Interviewer: The target is a ChrR-like cupin domain-containing protein from Pseudomonadota, and the binder is a nanobody, each numbered sequentially along the chain shown.

Target: MTKYVMKNEREFKDDSAVGHAIPRAVLYDGMGFQTSVVRMYKGQDLGMHRHDSWVQVFVLSGRLHCSIEDRECGPGDYYCVEPGDEHREIGLEDNTDILLIKALPNIQYQVEPQPV

Starting nanobody: QVQLQESGGGLVQAGGSLRLSCAASGRTDSISLMGWFRQAPGKEREFVATVDWSSGSTVYADFVKGRFTLSRDNAKNMVYLQMNSLKPEDTAVYYCGADTEYDPFLRISDLLYWGQGTQVTVSS

Computed backbone of the complex, before any changes:
């Protein structure tokens, strides 16, 4: 189903399972993908972590530092983290918004079984 | 898959202590996050304390720092929550939760594995 989440319809919630204060607005959750806008603050340190899923980050505003290649990313910058790669992000400005796309490493469309 | 079983809940007077235990079984080699969450009647489930299974680092909710201590036994795939100086506000069902990822963007609602819960009741 085609869906819209306009900028003024974003619902930021902070329900992190690892105790970080990270406001997050889910835009889409389905088909093996989760897309959200995450809001970081200046000095926020996400700690060293890793994912089982592919993670794509596109910076919408602000700035962050990523430990992979020791890079700073600002608006318009993109990076991708492969499953299992350890990394750490630190927010460099308040209101650092990123588009986060999280996807399973072996995503396949689910097709209902056809009668034989 | 992973199965989680909590124990150690009960009724205690305010100021008292309880120790919760959670045993993981099944495909426990996949666990990266394990810890405790709680849910009071009419409220959403909330973070209490978790451990990063790879590093052993622990994080606590602000409301429980100084009163609760999370510990683990890696060989037995166990986590424990020592709860001291208990208050009536700590009354809730306590759930053991686990996931295959230690991810700052992981939501409580996204955790893959949950136990059945153990009731903690703190009387005034």
């Amino acid at each position: 189903m085609t869906k819209y989440v306009m900028k003024n319809e974003r619902e930021f919630k902070d329900d992190s399972a690892v105790g970080h204060a990270i406001p997050r607005a889910v835009l889409y959750d389905g088909m093996g993908f989760q897309t959200s806008v995450v809001r970081m603050y200046k000095g926020q340190d996400l700690g060293m972590h890793r994912h089982d899923s592919w993670v794509q980050v596109f910076v919408l505003s602000g700035r962050l530092h990523c430990s992979i290649e020791d890079r700073e990313c600002g608006p318009g910058d993109y990076y991708c983290v492969e499953p299992g790669d350890e990394h750490r992000e630190i927010g460099l400005e308040d209101n650092t918004d990123i588009l986060l796309i999280k996807a399973l490493p072996n995503i396949q469309y689910q097709v209902e079984p056809q009668p034989v | 898959q992973v199965q989680l079983q909590e124990s150690g809940g009960g009724l205690v007077q305010a100021g008292g202590s309880l120790r919760l235990s959670c045993a993981a079984s099944g495909r426990t080699d996949s666990i990266s996050l394990m810890g405790w969450f709680r849910q009071a009647p009419g409220k959403e489930r909330e973070f209490v304390a978790t451990v990063d299974w790879s590093s052993g680092s622990t994080v606590y909710a602000d409301f429980v720092k100084g009163r609760f201590t999370l510990s683990r036994d890696n060989a037995k795939n166990m986590v424990y929550l020592q709860m001291n100086s208990l208050k009536p506000e700590d009354t809730a069902v306590y759930y053991c939760g686990a996931d295959t990822e230690y991810d700052p963007f992981l939501r409580i609602s996204d955790l893959l594995y949950w136990g059945q819960g153990t009731q903690v009741t703190v009387s005034s």

How does it sit?

Designer: Mostly through its CDR3 loop, which runs from the target's His51 and Asp52 past a hydrophobic patch around Ile22 to the loop spanning Asp15 to Gly19. Framework residues Phe37 and Phe47 also lean on that target loop. All structures and binding effects here are computed, with none measured.

Interviewer: What happens with glutamate in place of the binder's Tyr102?

Designer: That CDR3 tyrosine rests against the target's Val18. The mutant is predicted to bind more weakly. Glutamate turns to target Arg50, while the binder's Thr100 and Asp103 lose hydrogen bonds, so another charge in this acidic stretch may unsettle the loop.

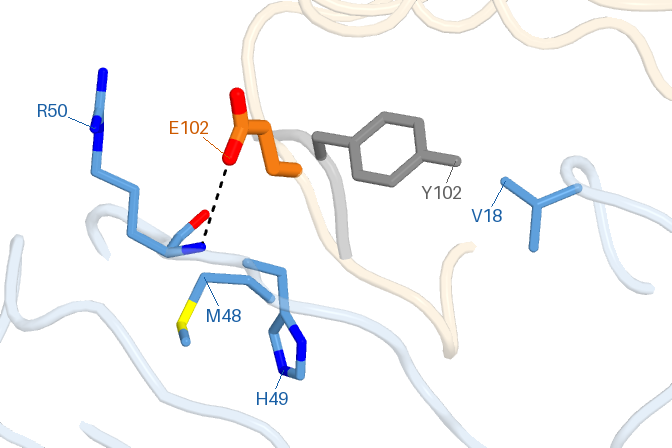
Glutamate in place of Tyr102 near Val18 and Arg50, with the old side chain gray, the new one orange and target residues blue. In every panel, a dashed line is a polar contact in that particular model; a bond that most other predictions lack is treated as absent in the text.

Interviewer: And leucine in place of Arg107?

Designer: This CDR3 arginine touches the target's Asp15 and Val26 and pairs with Asp29, but lies near positive Arg24. The ranking is essentially unchanged. Leucine contacts Asp15 and Arg24; relief from repulsion may offset the lost salt bridge.

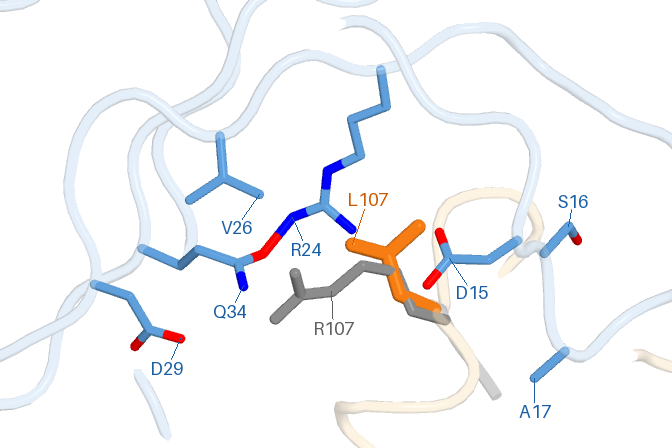
Leucine in place of Arg107, with target Asp15, Arg24, Val26 and Asp29.

Interviewer: Asparagine in place of Ser32, in CDR1?

Designer: Serine only grazes the target's Arg50. Predicted binding stays about level. Asparagine finds no lasting partner, suggesting a peripheral position.

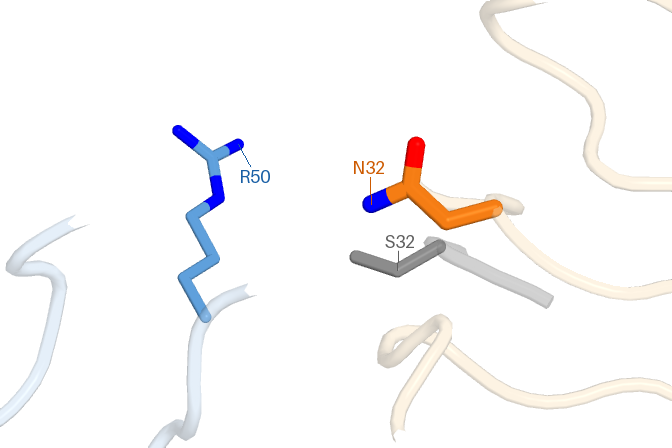
Asparagine in place of Ser32, with target Arg50.

Interviewer: What about phenylalanine in place of Tyr102, together with tryptophan in place of Phe105?

Designer: Tyr102 meets target Val18, while Phe105 sits among the target's Ile22, Val38, Leu46 and Leu100. This mutant ranks alongside the parent sequence. Both new rings keep those contacts, and tryptophan adds Ile98, but hydrogen bonds lost elsewhere may cancel any benefit.

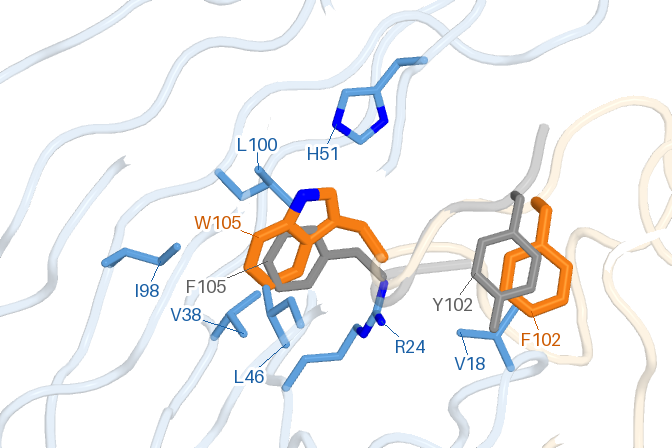
Phenylalanine in place of Tyr102 and tryptophan in place of Phe105, with target Val18, Val38, Leu46, Ile98 and Leu100.

Interviewer: Valine in place of Ile108?

Designer: Isoleucine, in CDR3, touches the target's Asp15 and Ala17 and bonds to Asp15 backbone to backbone. The prediction hardly moves. Valine keeps that bond and the Ala17 contact, which are probably enough.

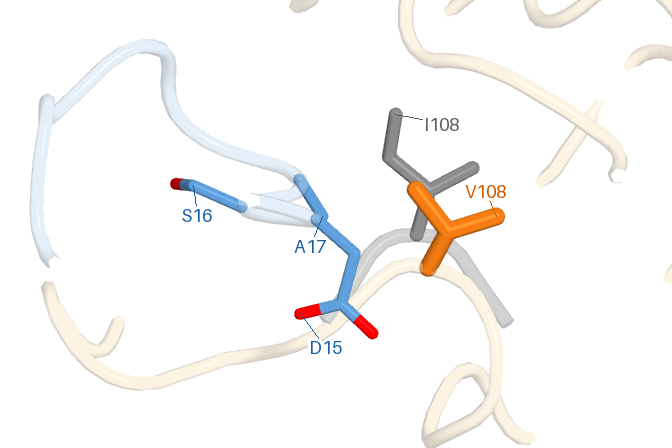
Valine in place of Ile108, with target Asp15, Ser16 and Ala17.

Interviewer: How does serine in place of Pro104 fare?

Designer: The proline nestles against the target's His20, Leu46 and His49, and its backbone bonds to Ser16. The mutant ranks far lower. It has no reliable modelled placement, so I can only infer that proline's ring both fills this spot and stiffens CDR3.

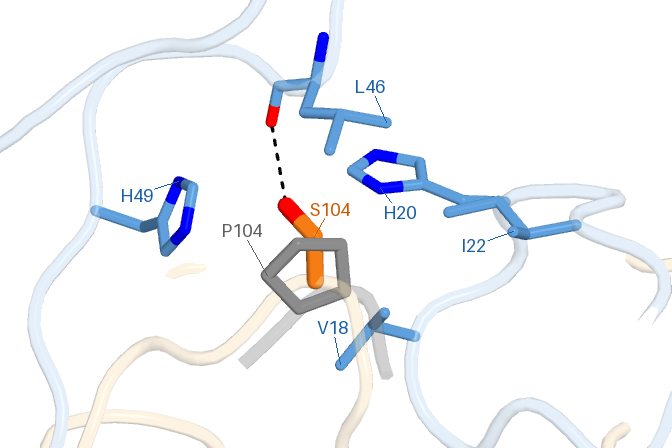
Serine in place of Pro104, with target His20, Leu46 and His49.

Interviewer: Glycine in place of Val59, in CDR2?

Designer: Valine brushes the target's Val18 and Gly19. There is no real change in rank. Glycine makes no stable contact, so that light touch seems dispensable.

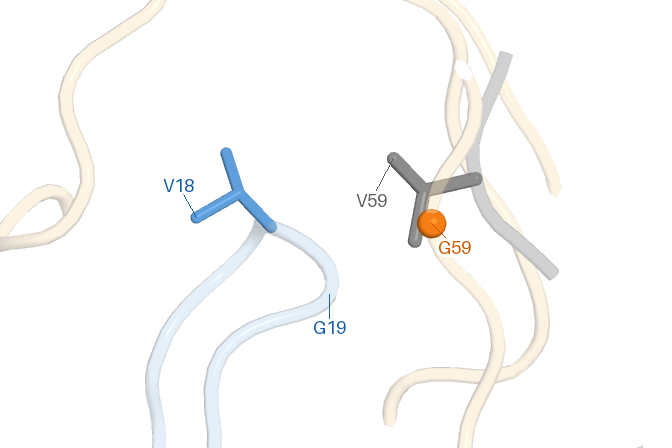
Glycine in place of Val59, with target Val18 and Gly19.

Interviewer: Take leucine in place of Thr100 with lysine in place of Glu101.

Designer: Both are in CDR3. Thr100 hydrogen-bonds to target Asp52; Glu101 bonds to the target's Asp52 backbone and Ser53 and forms a salt bridge with its Lys102. Binding is predicted to be weaker, and the mutant cannot be placed with confidence. Disrupting that polar network is a plausible cause, but neither mutation can be singled out.

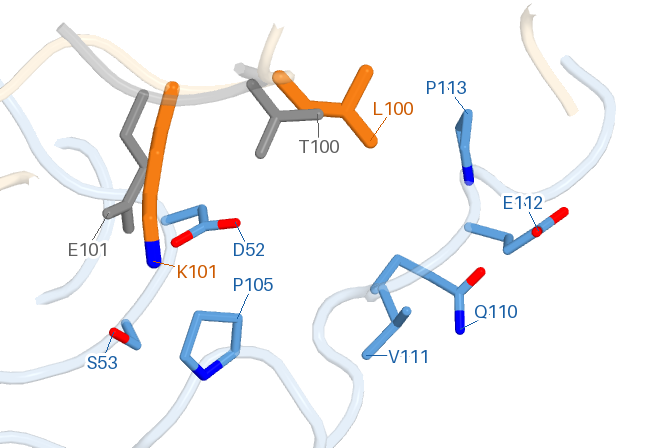
Leucine in place of Thr100 and lysine in place of Glu101, with target Asp52 and Ser53.

Interviewer: And leucine in place of Val59?

Designer: Again, valine only skims target Val18 and Gly19. The mutant ranks much as the parent sequence does. Leucine just reaches Val18 and His20, so size seems to matter little here.

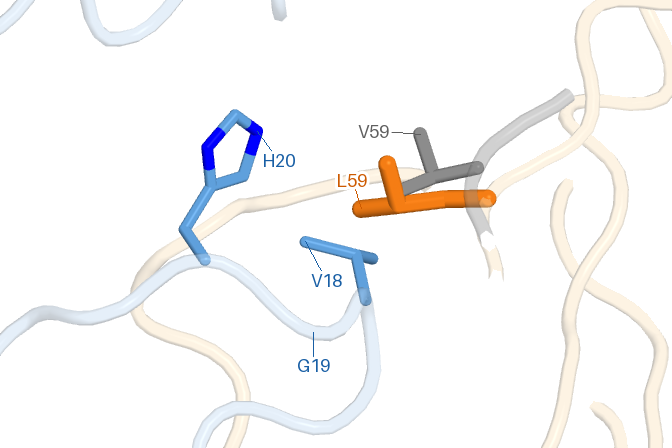
Leucine in place of Val59, with target Val18, Gly19 and His20.

Interviewer: Serine in place of Phe105?

Designer: The ring occupies the target's hydrophobic patch, and its backbone bonds to Arg24. Predicted binding holds steady. Serine loses the hydrophobic contacts but retains the bond, suggesting that the backbone matters more than the ring.

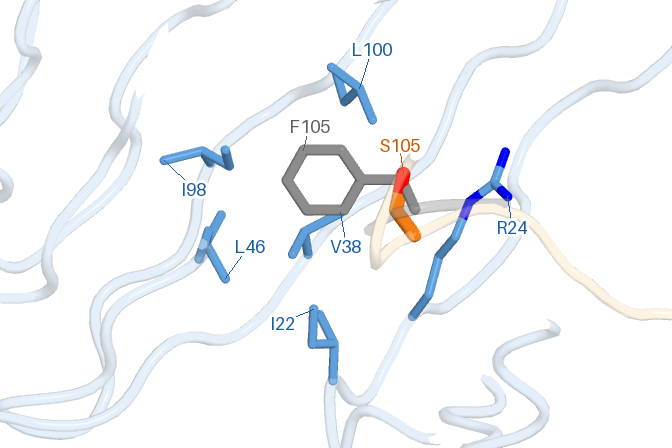
Serine in place of Phe105, with target Ile22, Arg24, Val38, Leu46 and Leu100.

Interviewer: What about leucine in place of Phe105?

Designer: It replaces the same ring, beside target Ile22, Val38, Leu46 and Leu100. The rank is about the same. Leucine reaches Ile22 and Val38 and preserves the Arg24 bond, consistent with a tolerant position.

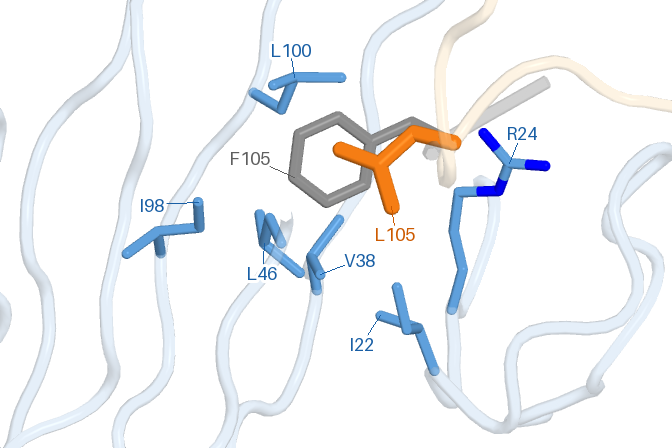
Leucine in place of Phe105, with target Ile22, Arg24 and Val38.

Interviewer: Phenylalanine in place of Tyr102, on its own?

Designer: Tyrosine's partner is target Val18. No appreciable difference is predicted. Phenylalanine holds that contact, so the hydroxyl appears unnecessary.

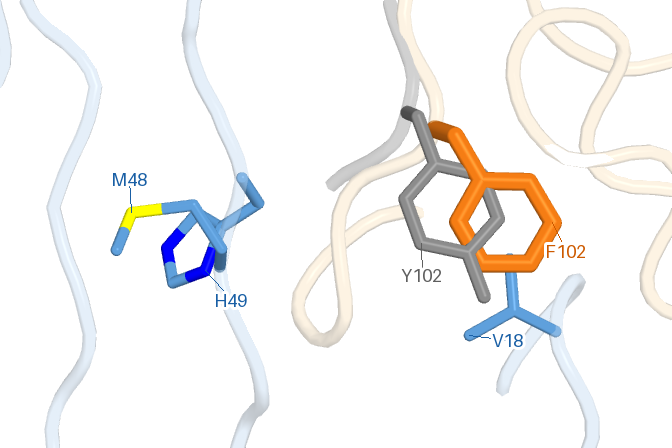
Phenylalanine in place of Tyr102, with target Val18, Met48 and His49.

Interviewer: Tyrosine in place of Arg107?

Designer: Arginine has its salt bridge to target Asp29 and its uneasy proximity to Arg24. This mutant is predicted to bind more tightly and becomes the parent sequence. Tyrosine lies against the target's Asp15, Ile22 and Arg24 and hydrogen-bonds to the Ile22 backbone. Leucine also removed the charge, without a gain, so the ring and its new bond are the likelier explanation.

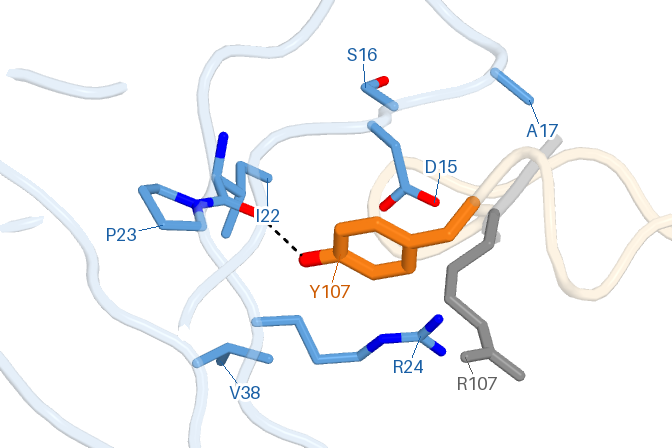
Tyrosine in place of Arg107, with target Asp15, Ile22 and Arg24.

Interviewer: On that background, valine in place of Tyr102?

Designer: The tyrosine still touches target Val18. The mutant ranks level with the parent sequence. Valine loses that contact and only grazes Arg50, which suggests that glutamate's trouble was its charge rather than the missing ring.

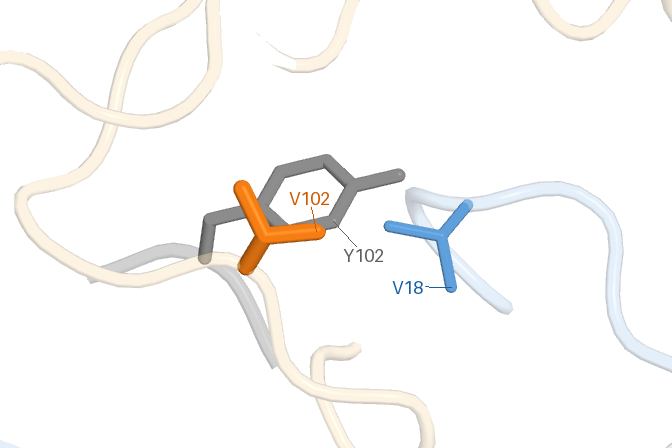
Valine in place of Tyr102, with target Val18.

Interviewer: Asparagine in place of Asp103?

Designer: This CDR3 aspartate hydrogen-bonds to the target's His51 and pairs with its Lys102. The mutant ranks higher, so the mutation is carried forward. Asparagine gives up the salt bridge, keeps the His51 bond and adds contact with His49. A neutral amide may be cheaper to bury beside these histidines.

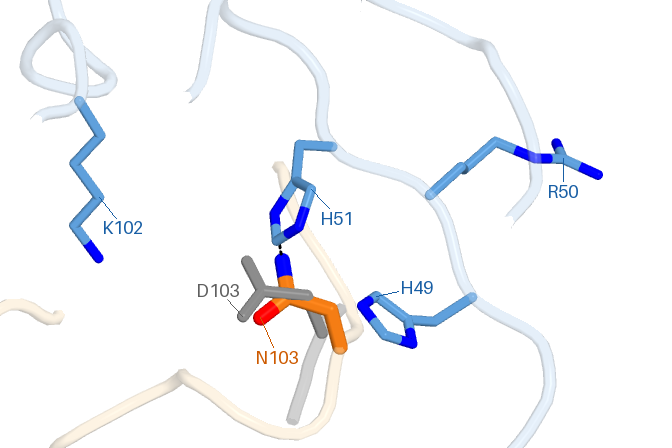
Asparagine in place of Asp103, with target His49, His51 and Lys102.

Interviewer: Valine in place of Glu101, plus phenylalanine in place of Tyr107?

Designer: Glu101 bonds to the backbone of target Asp52, and Tyr107 to that of Ile22. The pair is predicted to bind much more weakly. Valine touches target Ile107 instead, while phenylalanine stays against Asp15 and Arg24. Both hydrogen bonds disappear, and either loss could be responsible.

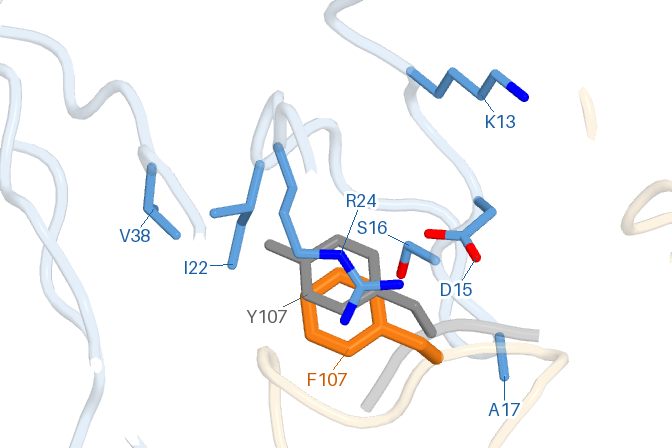
Phenylalanine in place of Tyr107, with target Asp15, Ile22 and Arg24.

Interviewer: Leucine in place of Phe105, with methionine in place of Leu106?

Designer: Phe105 now contacts the target's Ile22, Val38 and Leu46; Leu106 touches Val18 and shares a backbone bond with Ala17. Tighter binding is predicted, making this the parent sequence. Leucine retains only Ile22, and methionine keeps its predecessor's partners, so the contacts don't explain the gain. Leucine alone was neutral on an earlier background, but methionine is never seen alone, leaving the credit unassigned.

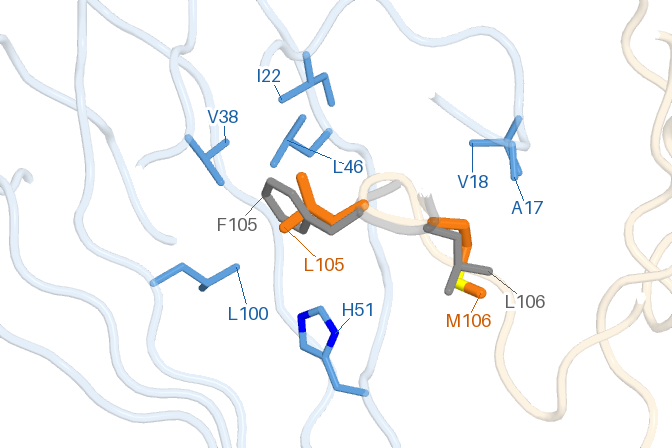
Leucine in place of Phe105 and methionine in place of Leu106, with target Ala17, Val18, Ile22, Val38 and Leu46.

Interviewer: And arginine in place of Asp110?

Designer: In this parent sequence, the CDR3 aspartate forms salt bridges with the target's Arg24 and Lys102 and bonds to Gln34, despite nearby Asp29. The mutant ranks much lower. Arginine pairs with Asp29, but that probably cannot repay losing the original partners and bringing positive charge near them.

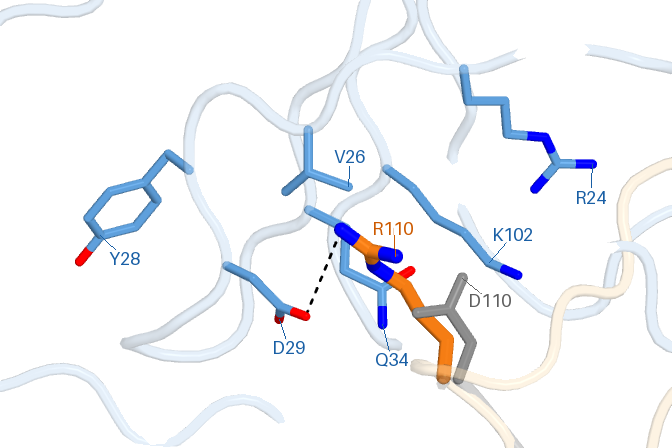
Arginine in place of Asp110, with target Arg24, Asp29, Gln34 and Lys102.

Interviewer: Which design comes out on top?

Designer: The one carrying Asn103, Leu105, Met106 and Tyr107. It is predicted to bind far more tightly than the start, with a confidently modelled interface.

Final nanobody: QVQLQESGGGLVQAGGSLRLSCAASGRTDSISLMGWFRQAPGKEREFVATVDWSSGSTVYADFVKGRFTLSRDNAKNMVYLQMNSLKPEDTAVYYCGADTEYNPLMYISDLLYWGQGTQVTVSS

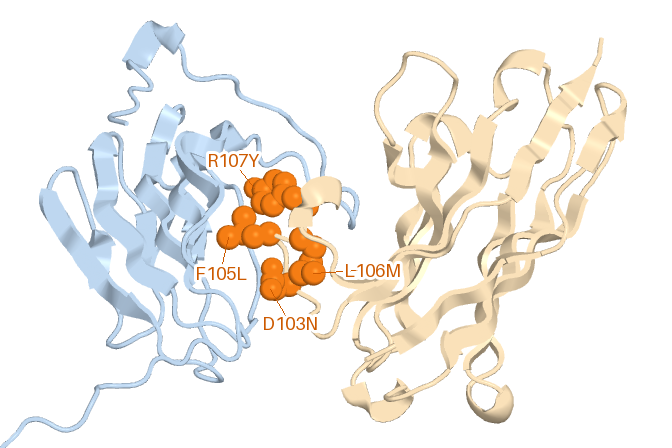
The final complex, with the target pale blue, the binder pale orange and side chains that differ from the start as orange spheres.

Interviewer: So what does this target want from a binder?

Designer: The predictions favor a CDR3 with proline at 104 against the target's Leu46 and His49, a neutral amide at 103 beside His51, and tyrosine at 107 bonding to the Ile22 backbone. Binder position 110 suits an acid facing the target's Arg24 and Lys102. Hydrophobic residues at 106 and 108 lie along the target's Asp15 to Val18, held by backbone bonds. Leu105 and Met106 are favored as a pair, though 105 tolerates very different sizes, and positions 32 and 59 seem to matter little.

Glu101 is probably worth keeping, although it only changes alongside other mutations. The predictions argue against glutamate at binder position 102, serine at 104, arginine at 110, and stripping the hydrogen bonds from 101 and 107 together.